Student: The target is a ribonuclease from the Parcubacteria group, possibly a single domain of it: MRTHAPKYFVGIDEVGRGPLAGPVAVGALAATPAVVRQFRSIKESKQLSPEARERWYARISLARVDGLRFAASFVSANVIDRKGIVFAIRLALMRSLKKLKVSPNSCTVLLDGGLYAPKAYERQKTIIHGDAKKTVIAMASVVAKVLRDRKMVRLDKKYPHYGFRAHKGYGTKAHYRALKKHGFSPFHRRSFLKKYKVEP

The starting design is a 78-residue minibinder: DEDFVWDFDDIVMLFMYGGLDEDDAKAAAAEFMDDNSDLDLDKLSNKEFFALAKKYFRRYQKDGDDSYFDDFGYSDDD

This is the structural model for those sequences.
Amino acid sequence: MRTHAPKYFVGIDEVGRGPLAGPVAVGALAATPAVVRQFRSIKESKQLSPEARERWYARISLARVDGLRFAASFVSANVIDRKGIVFAIRLALMRSLKKLKVSPNSCTVLLDGGLYAPKAYERQKTIIHGDAKKTVIAMASVVAKVLRDRKMVRLDKKYPHYGFRAHKGYGTKAHYRALKKHGFSPFHRRSFLKKYKVEP
Amino acid sequence: DEDFVWDFDDIVMLFMYGGLDEDDAKAAAAEFMDDNSDLDLDKLSNKEFFALAKKYFRRYQKDGDDSYFDDFGYSDDD
Repeated sequence: MRTHAPKYFVGIDEVGRGPLAGPVAVGALAATPAVVRQFRSIKESKQLSPEARERWYARISLARVDGLRFAASFVSANVIDRKGIVFAIRLALMRSLKKLKVSPNSCTVLLDGGLYAPKAYERQKTIIHGDAKKTVIAMASVVAKVLRDRKMVRLDKKYPHYGFRAHKGYGTKAHYRALKKHGFSPFHRRSFLKKYKVEP
Repeated sequence: DEDFVWDFDDIVMLFMYGGLDEDDAKAAAAEFMDDNSDLDLDKLSNKEFFALAKKYFRRYQKDGDDSYFDDFGYSDDD
């Protein structure tokens, strides 16, 4: 018995699990099989330059009129500290799926890494390195990355001493030097830094 | 960044996460929030919150697999 293609493929990816500061994001993108095929040349977001990611994001946004929907949801460093990173990722995932307004019965959900969707989405598959293997996951990954990077650039304007524009909150040498000199901002994930000592 | 407050749609999605269909998840979420309207759900530990939610899940799937509430990423830091 042959399986019909679903009305939508839904791709899901997280961005910002590892940073010392800023929110975690989950991107979700629903597209018809025809739209997915139009985007099959997309590369995983990590291999794209910032300019290339913005061009892909613009192309994805223009395709909304052709059976494509997307959303991203963000969970703050404060919530990460209170509830944990895995909770925060699952919360962002739930909220992004809700925003898509795609029935569980009308889609197949493809997820990156170790993510999984609510069981009510019975057709789902978690794919190790899925953003490199599945077009719809790569598309969701670009959406999440562009939008999270934009938030980190805005945060850099409010707190210019940490280098958020460059490192997006990740634990680079420059970021740790800034922490030593300036201490924590309100947007730092204190729970990720419990054992970190700032010494004079 | 967005502060977290549990809302009705979050709770519906939580019960769908455990495997309830949308109609049952809405009913369970309504019961959960109505019965616990005097609690500040945001101040419960993850362990407390998901133990409470599990009781409402079981009203709709008594023999269902509720391990998603154990695996929702809560901390044992109590």

How does it sit?

Tutor: Both the structures and the changes in binding are computed, not measured. The binder lies along a helical stretch of the target and a nearby loop. Binder Phe4, Trp6, Phe50 and Phe72 gather around target Phe87, while binder Met13 and Tyr17 meet target Met94. Binder Asp10 and Asp65 form salt bridges with target Arg95 and Lys119, respectively.

Student: For the first step, should Asn46→Trp bind worse than the starting design?

Tutor: Yes, it is predicted to bind far worse. Asn46, in the binder's third helix, hydrogen-bonds to the backbone of target Lys83 and touches Phe87. With tryptophan, no reliable placement emerges; perhaps the ring is too bulky for this polar contact. The starting design remains the current lead.

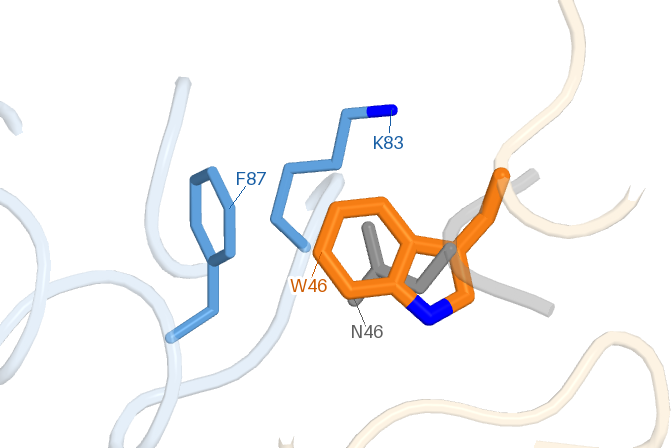
Asn46→Trp beside target Lys83 and Phe87, with the old side chain gray, the new one orange and target residues blue. The close-ups each come from a single predicted structure, whose polar contacts are dashed; only those that persist from model to model count as bonds in the text.

Student: Is binding impaired by Tyr17→Trp?

Tutor: Not at all; predicted binding is greatly enhanced. This first-helix position keeps its packing against target Met94, Tyr116, Ala117 and Pro118 and its backbone bond with Lys119. It gives up a hydrogen bond to the Tyr116 backbone but reaches Arg90, suggesting that the broader ring more than repays the loss. Binder Glu22 and Asp63 also gain salt bridges to target Lys98 and Lys119. This becomes the current lead.

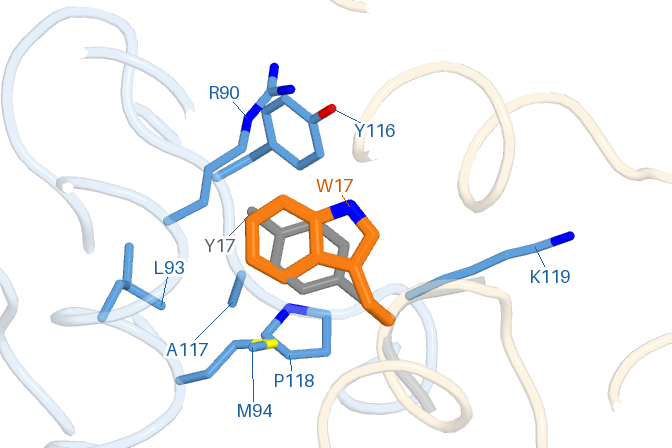
Tyr17→Trp among target Arg90, Met94, Tyr116 and Pro118.

Student: With Trp6→Ala/Asp42→Tyr/Phe72→Asp, is binding tightened or loosened?

Tutor: Greatly loosened, by the look of the prediction, so the current lead stays. Binder loop residues Trp6 and Phe72 both rest against target Phe87, whereas Asp42 has no lasting contact. The variant finds no dependable pose. Losing the aromatic rings is a plausible cause, though no substitution is isolated.

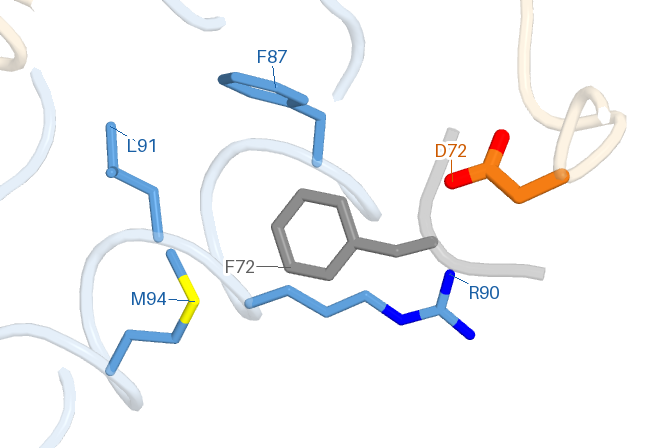
Phe72→Asp laid onto the earlier design's pose, near target Phe87, Arg90, Leu91 and Met94.

Student: Would Phe32→Leu bind less well than the current lead?

Tutor: Yes, less well in the model, and it is dropped. Neither residue at this second-helix position steadily touches the target. Elsewhere, binder Phe4 loses contact with target Arg95, and binder Asp71 its salt bridge to target Arg90, so the effect may be indirect.

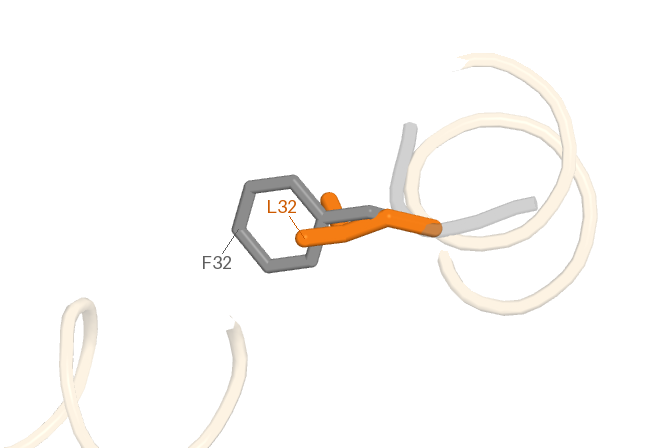
Phe32→Leu, with no target residue close enough to draw.

Student: Does Asp7→Arg/Leu20→Met/Gln61→Trp favour binding or disfavour it?

Tutor: It favours predicted binding, and all three substitutions join the current lead. In the binder's loops, Arg7 now lies against target Arg95 despite their like charges, position 20 still only grazes target Ala120, and position 61 stays out of steady contact. Binder Val5 gains a backbone hydrogen bond to target Arg95, and binder Asp10 packs against target Leu91 and Arg95. A better fit there may explain the gain, but no single substitution can claim it.

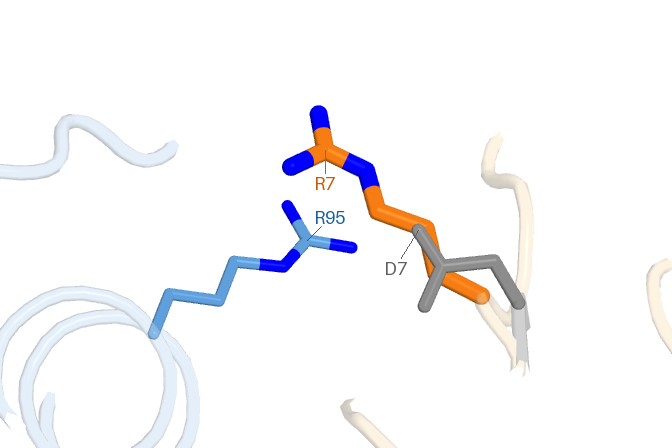
Asp7→Arg beside target Arg95.

Student: Would you estimate that Leu14→Val/Glu22→Ile/Phe72→Asp improves, impairs or maintains binding?

Tutor: It likely impairs it, with a large predicted loss, and is set aside. Binder Val14 meets target Met94 more fully, but Ile22 cannot keep the salt bridge to target Lys98. Asp72 only brushes target Phe87 and Arg90, where phenylalanine covers both and Met94. Those losses probably outweigh the gain.

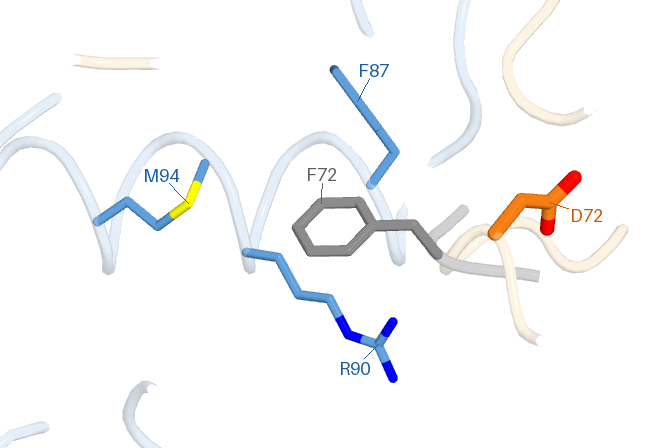
Phe72→Asp with target Phe87, Arg90 and Met94.

Student: In deciding what to keep, should we expect Ser45→Pro/Ser75→Gly/Asp76→Ser to bind worse?

Tutor: No, it is expected to bind about the same, and the current lead is unchanged. Binder position 45 has no steady contact either way, position 75 loses faint contacts with target Val86 and Arg90, and position 76 begins to graze target Lys83. These loop positions appear peripheral.

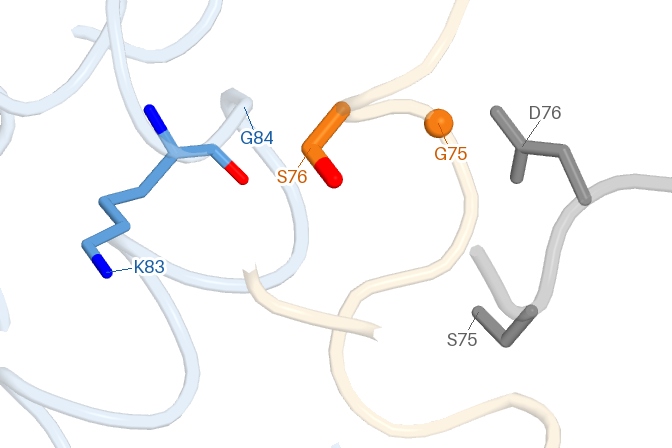
Ser75→Gly/Asp76→Ser near target Lys83 and Gly84, with the old binder laid onto the new pose.

Student: Is binding impaired by Met13→Leu/Met16→Lys/Ser75→Glu?

Tutor: Yes, severely in the prediction, so it is not kept. In the binder's first helix, Met13 nestles against target Met94, Leu97 and Lys98, and Met16 pairs its backbone with target Lys119 and Ala120. Ser75 is marginal. The variant has no trustworthy pose; a branched residue at 13 or a new charge at 16 might each disturb the fit.

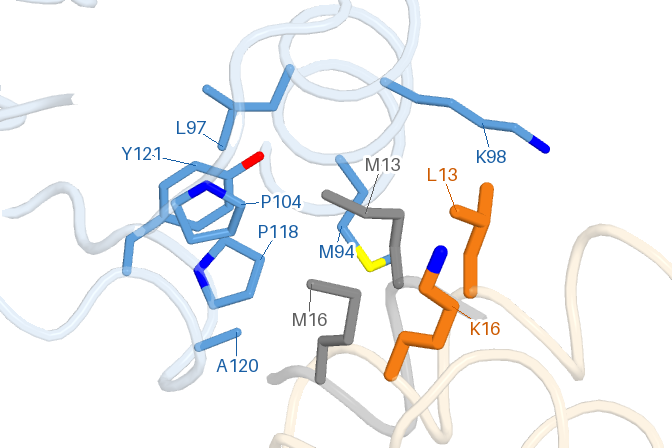
Met13→Leu/Met16→Lys near target Met94, Leu97, Lys98 and Ala120.

Student: With Met13→Gln/Leu44→Ile/Asp76→Glu, is binding tightened or loosened?

Tutor: Much loosened, as computed, and the current lead stands. No convincing placement remains. Glutamine puts a polar amide where binder Met13 meets hydrophobic target side chains, which may be costly. However, binder Leu44 bonds through its backbone to target Lys83, and isoleucine could disturb that loop. Asp76 has no steady contact to lose.

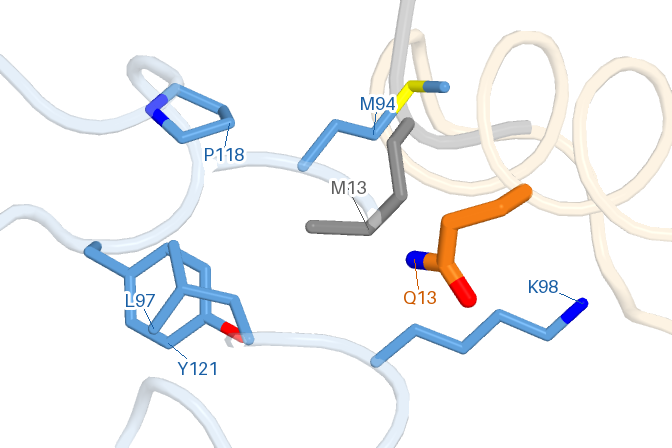
Met13→Gln near target Met94, Leu97 and Lys98.

Student: Would Phe4→Met/Asp71→Gly/Ser75→Asn bind less well?

Tutor: Yes, it is predicted to bind less well, and is discarded. Binder Phe4 fits against target Val79, Lys83, Phe87 and Leu91; Met4 instead makes a backbone hydrogen bond to target Arg95. Binder Gly71 gains a backbone bond to target Arg90, and Asn75 stays marginal. The new bonds seemingly cannot replace the ring's packing.

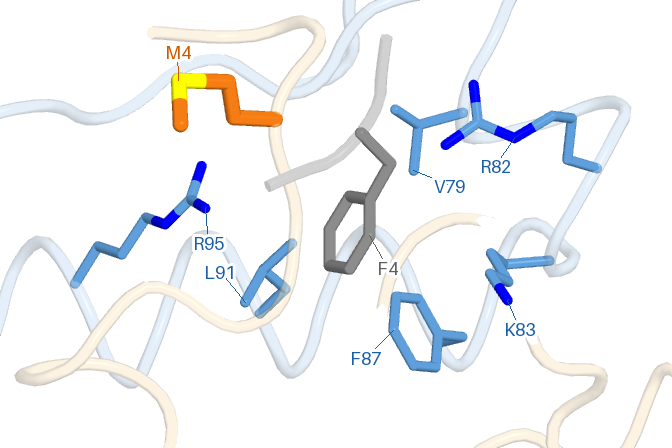
Phe4→Met among target Val79, Lys83, Phe87, Leu91 and Arg95.

Student: Does Arg7→Asp/Trp17→Tyr/Ser75→Asn favour binding or disfavour it?

Tutor: It strongly disfavours modelled binding, so the current lead holds. Binder position 7 leaves target Arg95, and binder Asp10 loses its packing on target Leu91 and Arg95. Tyr17 recovers its bond to target Tyr116 but no longer reaches Arg90, while Asn75 only skims target Val86. This fits the earlier gains, without separating the two reversals.

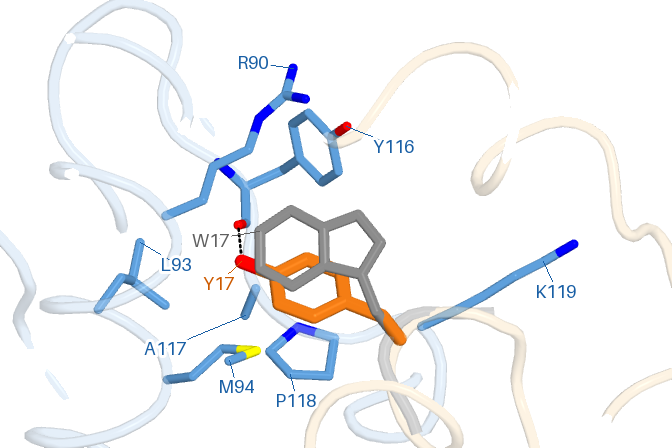
Trp17→Tyr among target Arg90, Met94, Tyr116 and Pro118.

Student: What is your estimate for Asp10→Glu: does it improve, impair or maintain binding?

Tutor: It likely impairs it, by a wide predicted margin, and is not adopted. Asp10, in the binder's first helix, forms a salt bridge with target Arg95 while lying against Leu91. Glutamate keeps the charge and adds just one methylene, yet no reliable pose results. Reach and geometry apparently matter here.

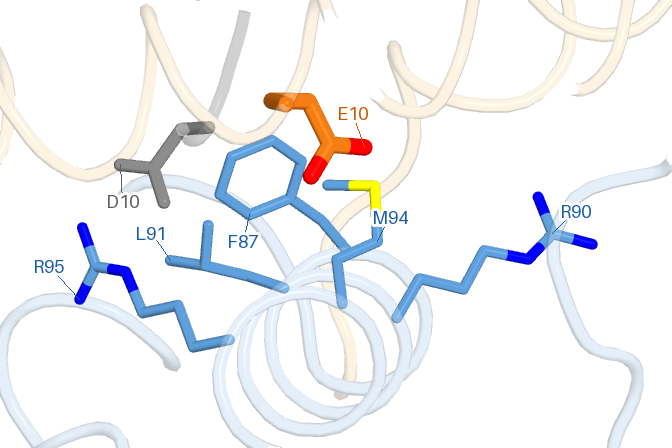
Asp10→Glu laid onto the earlier design's pose, near target Leu91, Met94 and Arg95.

Student: Should Asp71→Asn bind worse than the current lead?

Tutor: No, about the same by prediction, so Asp71 stays. Either residue in this binder loop merely grazes target Arg90, which suggests that the charge contributes little in this design.

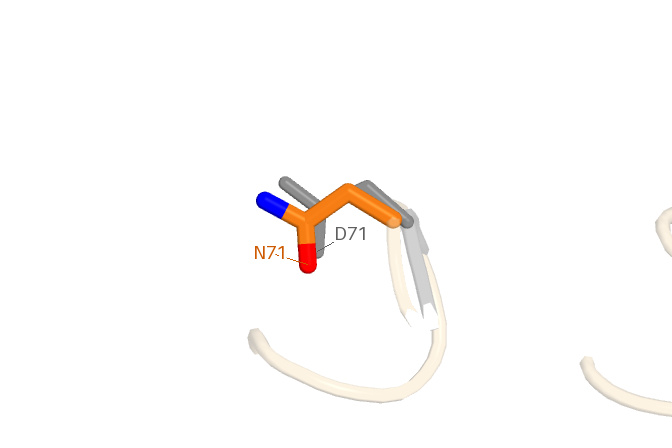
Asp71→Asn, with no target residue near enough to be shown.

Student: Is binding impaired by Phe4→Tyr/Glu22→Lys/Asp42→Leu?

Tutor: Yes, computed binding is heavily impaired, and the variant is dropped. Like methionine, Tyr4 trades the binder's hydrophobic contacts around target Phe87 for a backbone bond to Arg95. Binder Lys22 reverses a charge and loses the salt bridge to target Lys98. Binder Leu42 gains backbone bonds to target Arg82 and Lys83, apparently too little compensation.

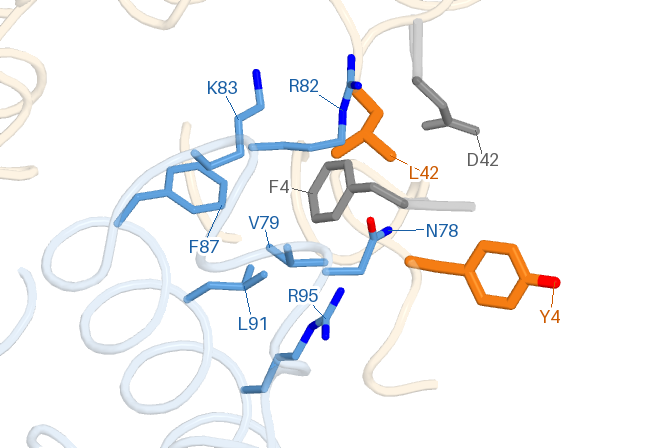
Phe4→Tyr/Asp42→Leu near target Val79, Arg82, Lys83, Phe87 and Arg95.

Student: With Met16→Ile/Asp65→Pro/Ser75→Ala, is binding tightened or loosened?

Tutor: Sharply loosened, going by the model, so nothing carries forward. No pose is dependable. Proline removes the binder charge that pairs with target Lys119, and branched isoleucine might upset the backbone bonds from position 16 to target Lys119 and Ala120. Ser75 has little contact to lose, but the causes cannot be separated.

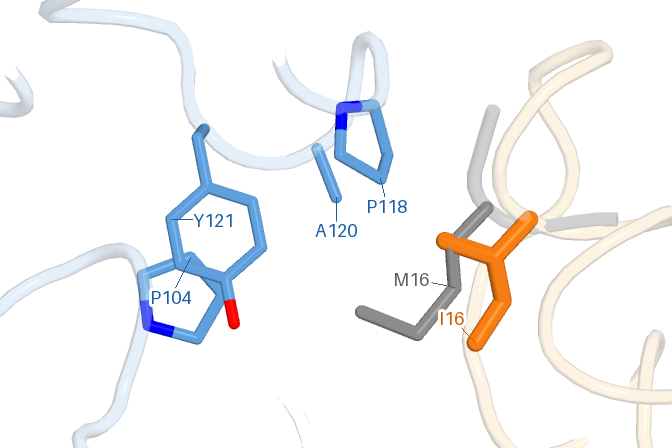
Met16→Ile near target Pro104, Pro118, Ala120 and Tyr121.

Student: Would Asp10→Tyr/Trp17→Leu/Phe72→Glu bind less well?

Tutor: Yes, far less well as modelled, and it is set aside. The binder sits differently. Its Tyr10 meets target Met94 and Lys98 in place of the Arg95 salt bridge. Its Leu17 leaves the target loop around Pro118 for Phe87, Arg90 and Leu91, and its Glu72 retains none of the phenylalanine's packing. Changing these anchors together probably undoes the original fit.

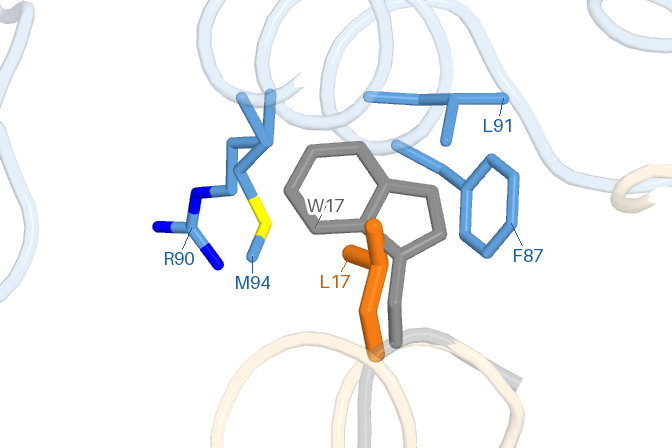
Trp17→Leu near target Phe87, Arg90, Leu91 and Met94, with the old binder laid onto the new pose.

Student: Does Asp9→Gly favour binding or disfavour it?

Tutor: It disfavours predicted binding, so Asp9 is retained. This binder residue rests against target Lys98, which glycine scarcely reaches. Glycine also removes a complementary charge and tends to destabilise helices, so it may loosen the binder's first helix.

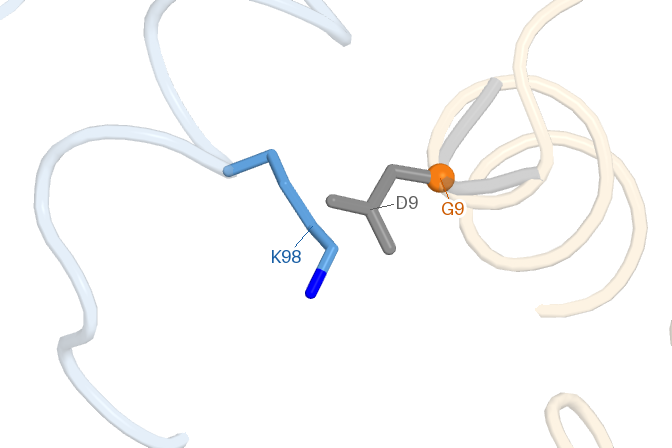
Asp9→Gly beside target Lys98.

Student: Would you expect Asn46→Arg to improve, impair or maintain binding?

Tutor: It is expected to impair it greatly, and is not kept. Binder Asn46 hydrogen-bonds to target Lys83; arginine instead lies against target Arg82, Lys83 and Gly84 without those bonds. The pose shifts, and binder Phe4 leaves target Val79, Lys83 and Phe87. Together with the tryptophan result, this suggests that the site suits a compact hydrogen-bonding side chain.

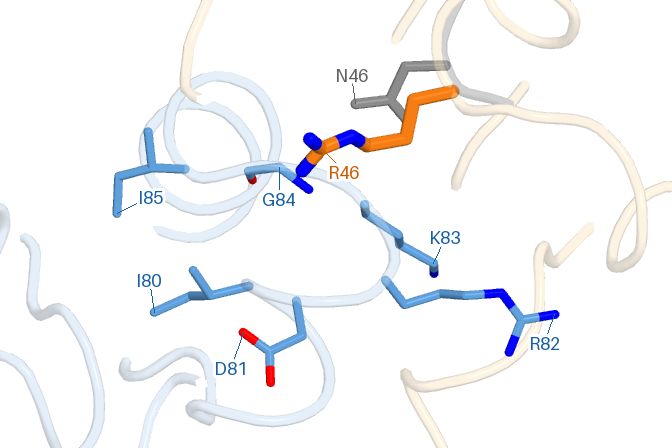
Asn46→Arg near target Arg82, Lys83 and Gly84, with the old binder laid onto the new pose.

Student: Which design is best overall?

Tutor: The one carrying Asp7→Arg/Tyr17→Trp/Leu20→Met/Gln61→Trp, predicted to bind far better than the start: DEDFVWRFDDIVMLFMWGGMDEDDAKAAAAEFMDDNSDLDLDKLSNKEFFALAKKYFRRYWKDGDDSYFDDFGYSDDD

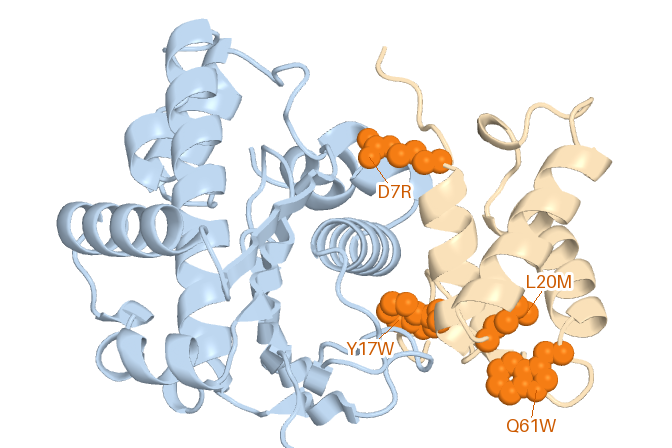
The whole final complex, with the target pale blue, the binder pale orange and side chains that differ from the start as orange spheres.

Student: So what does this target want from a binder?

Tutor: The predictions favour hydrophobic cover over target Phe87, Leu91 and Met94, edged by well-placed polar groups. Single substitutions give the clearest support to binder Trp17, a broad ring spanning target Arg90 to Pro118; Asp10, a short acid for target Arg95; Asn46, a compact amide for target Lys83; and Asp9, beside target Lys98.

Combined substitutions suggest, less firmly, keeping phenylalanine at binder positions 4 and 72, methionine at 13 and 16, and acids at 22 and 65 facing target Lys98 and Lys119. Binder Arg7 belongs to a favourable combination, so charge matching alone is an incomplete guide.

Binder positions 45, 71, 75 and 76 tolerate some change, whereas Phe32 seems to matter without steady target contact. The predictions argue against putting charged or polar groups in place of the hydrophobic anchors, adding bulk at 46, placing glycine at 9, or lengthening the acid at 10.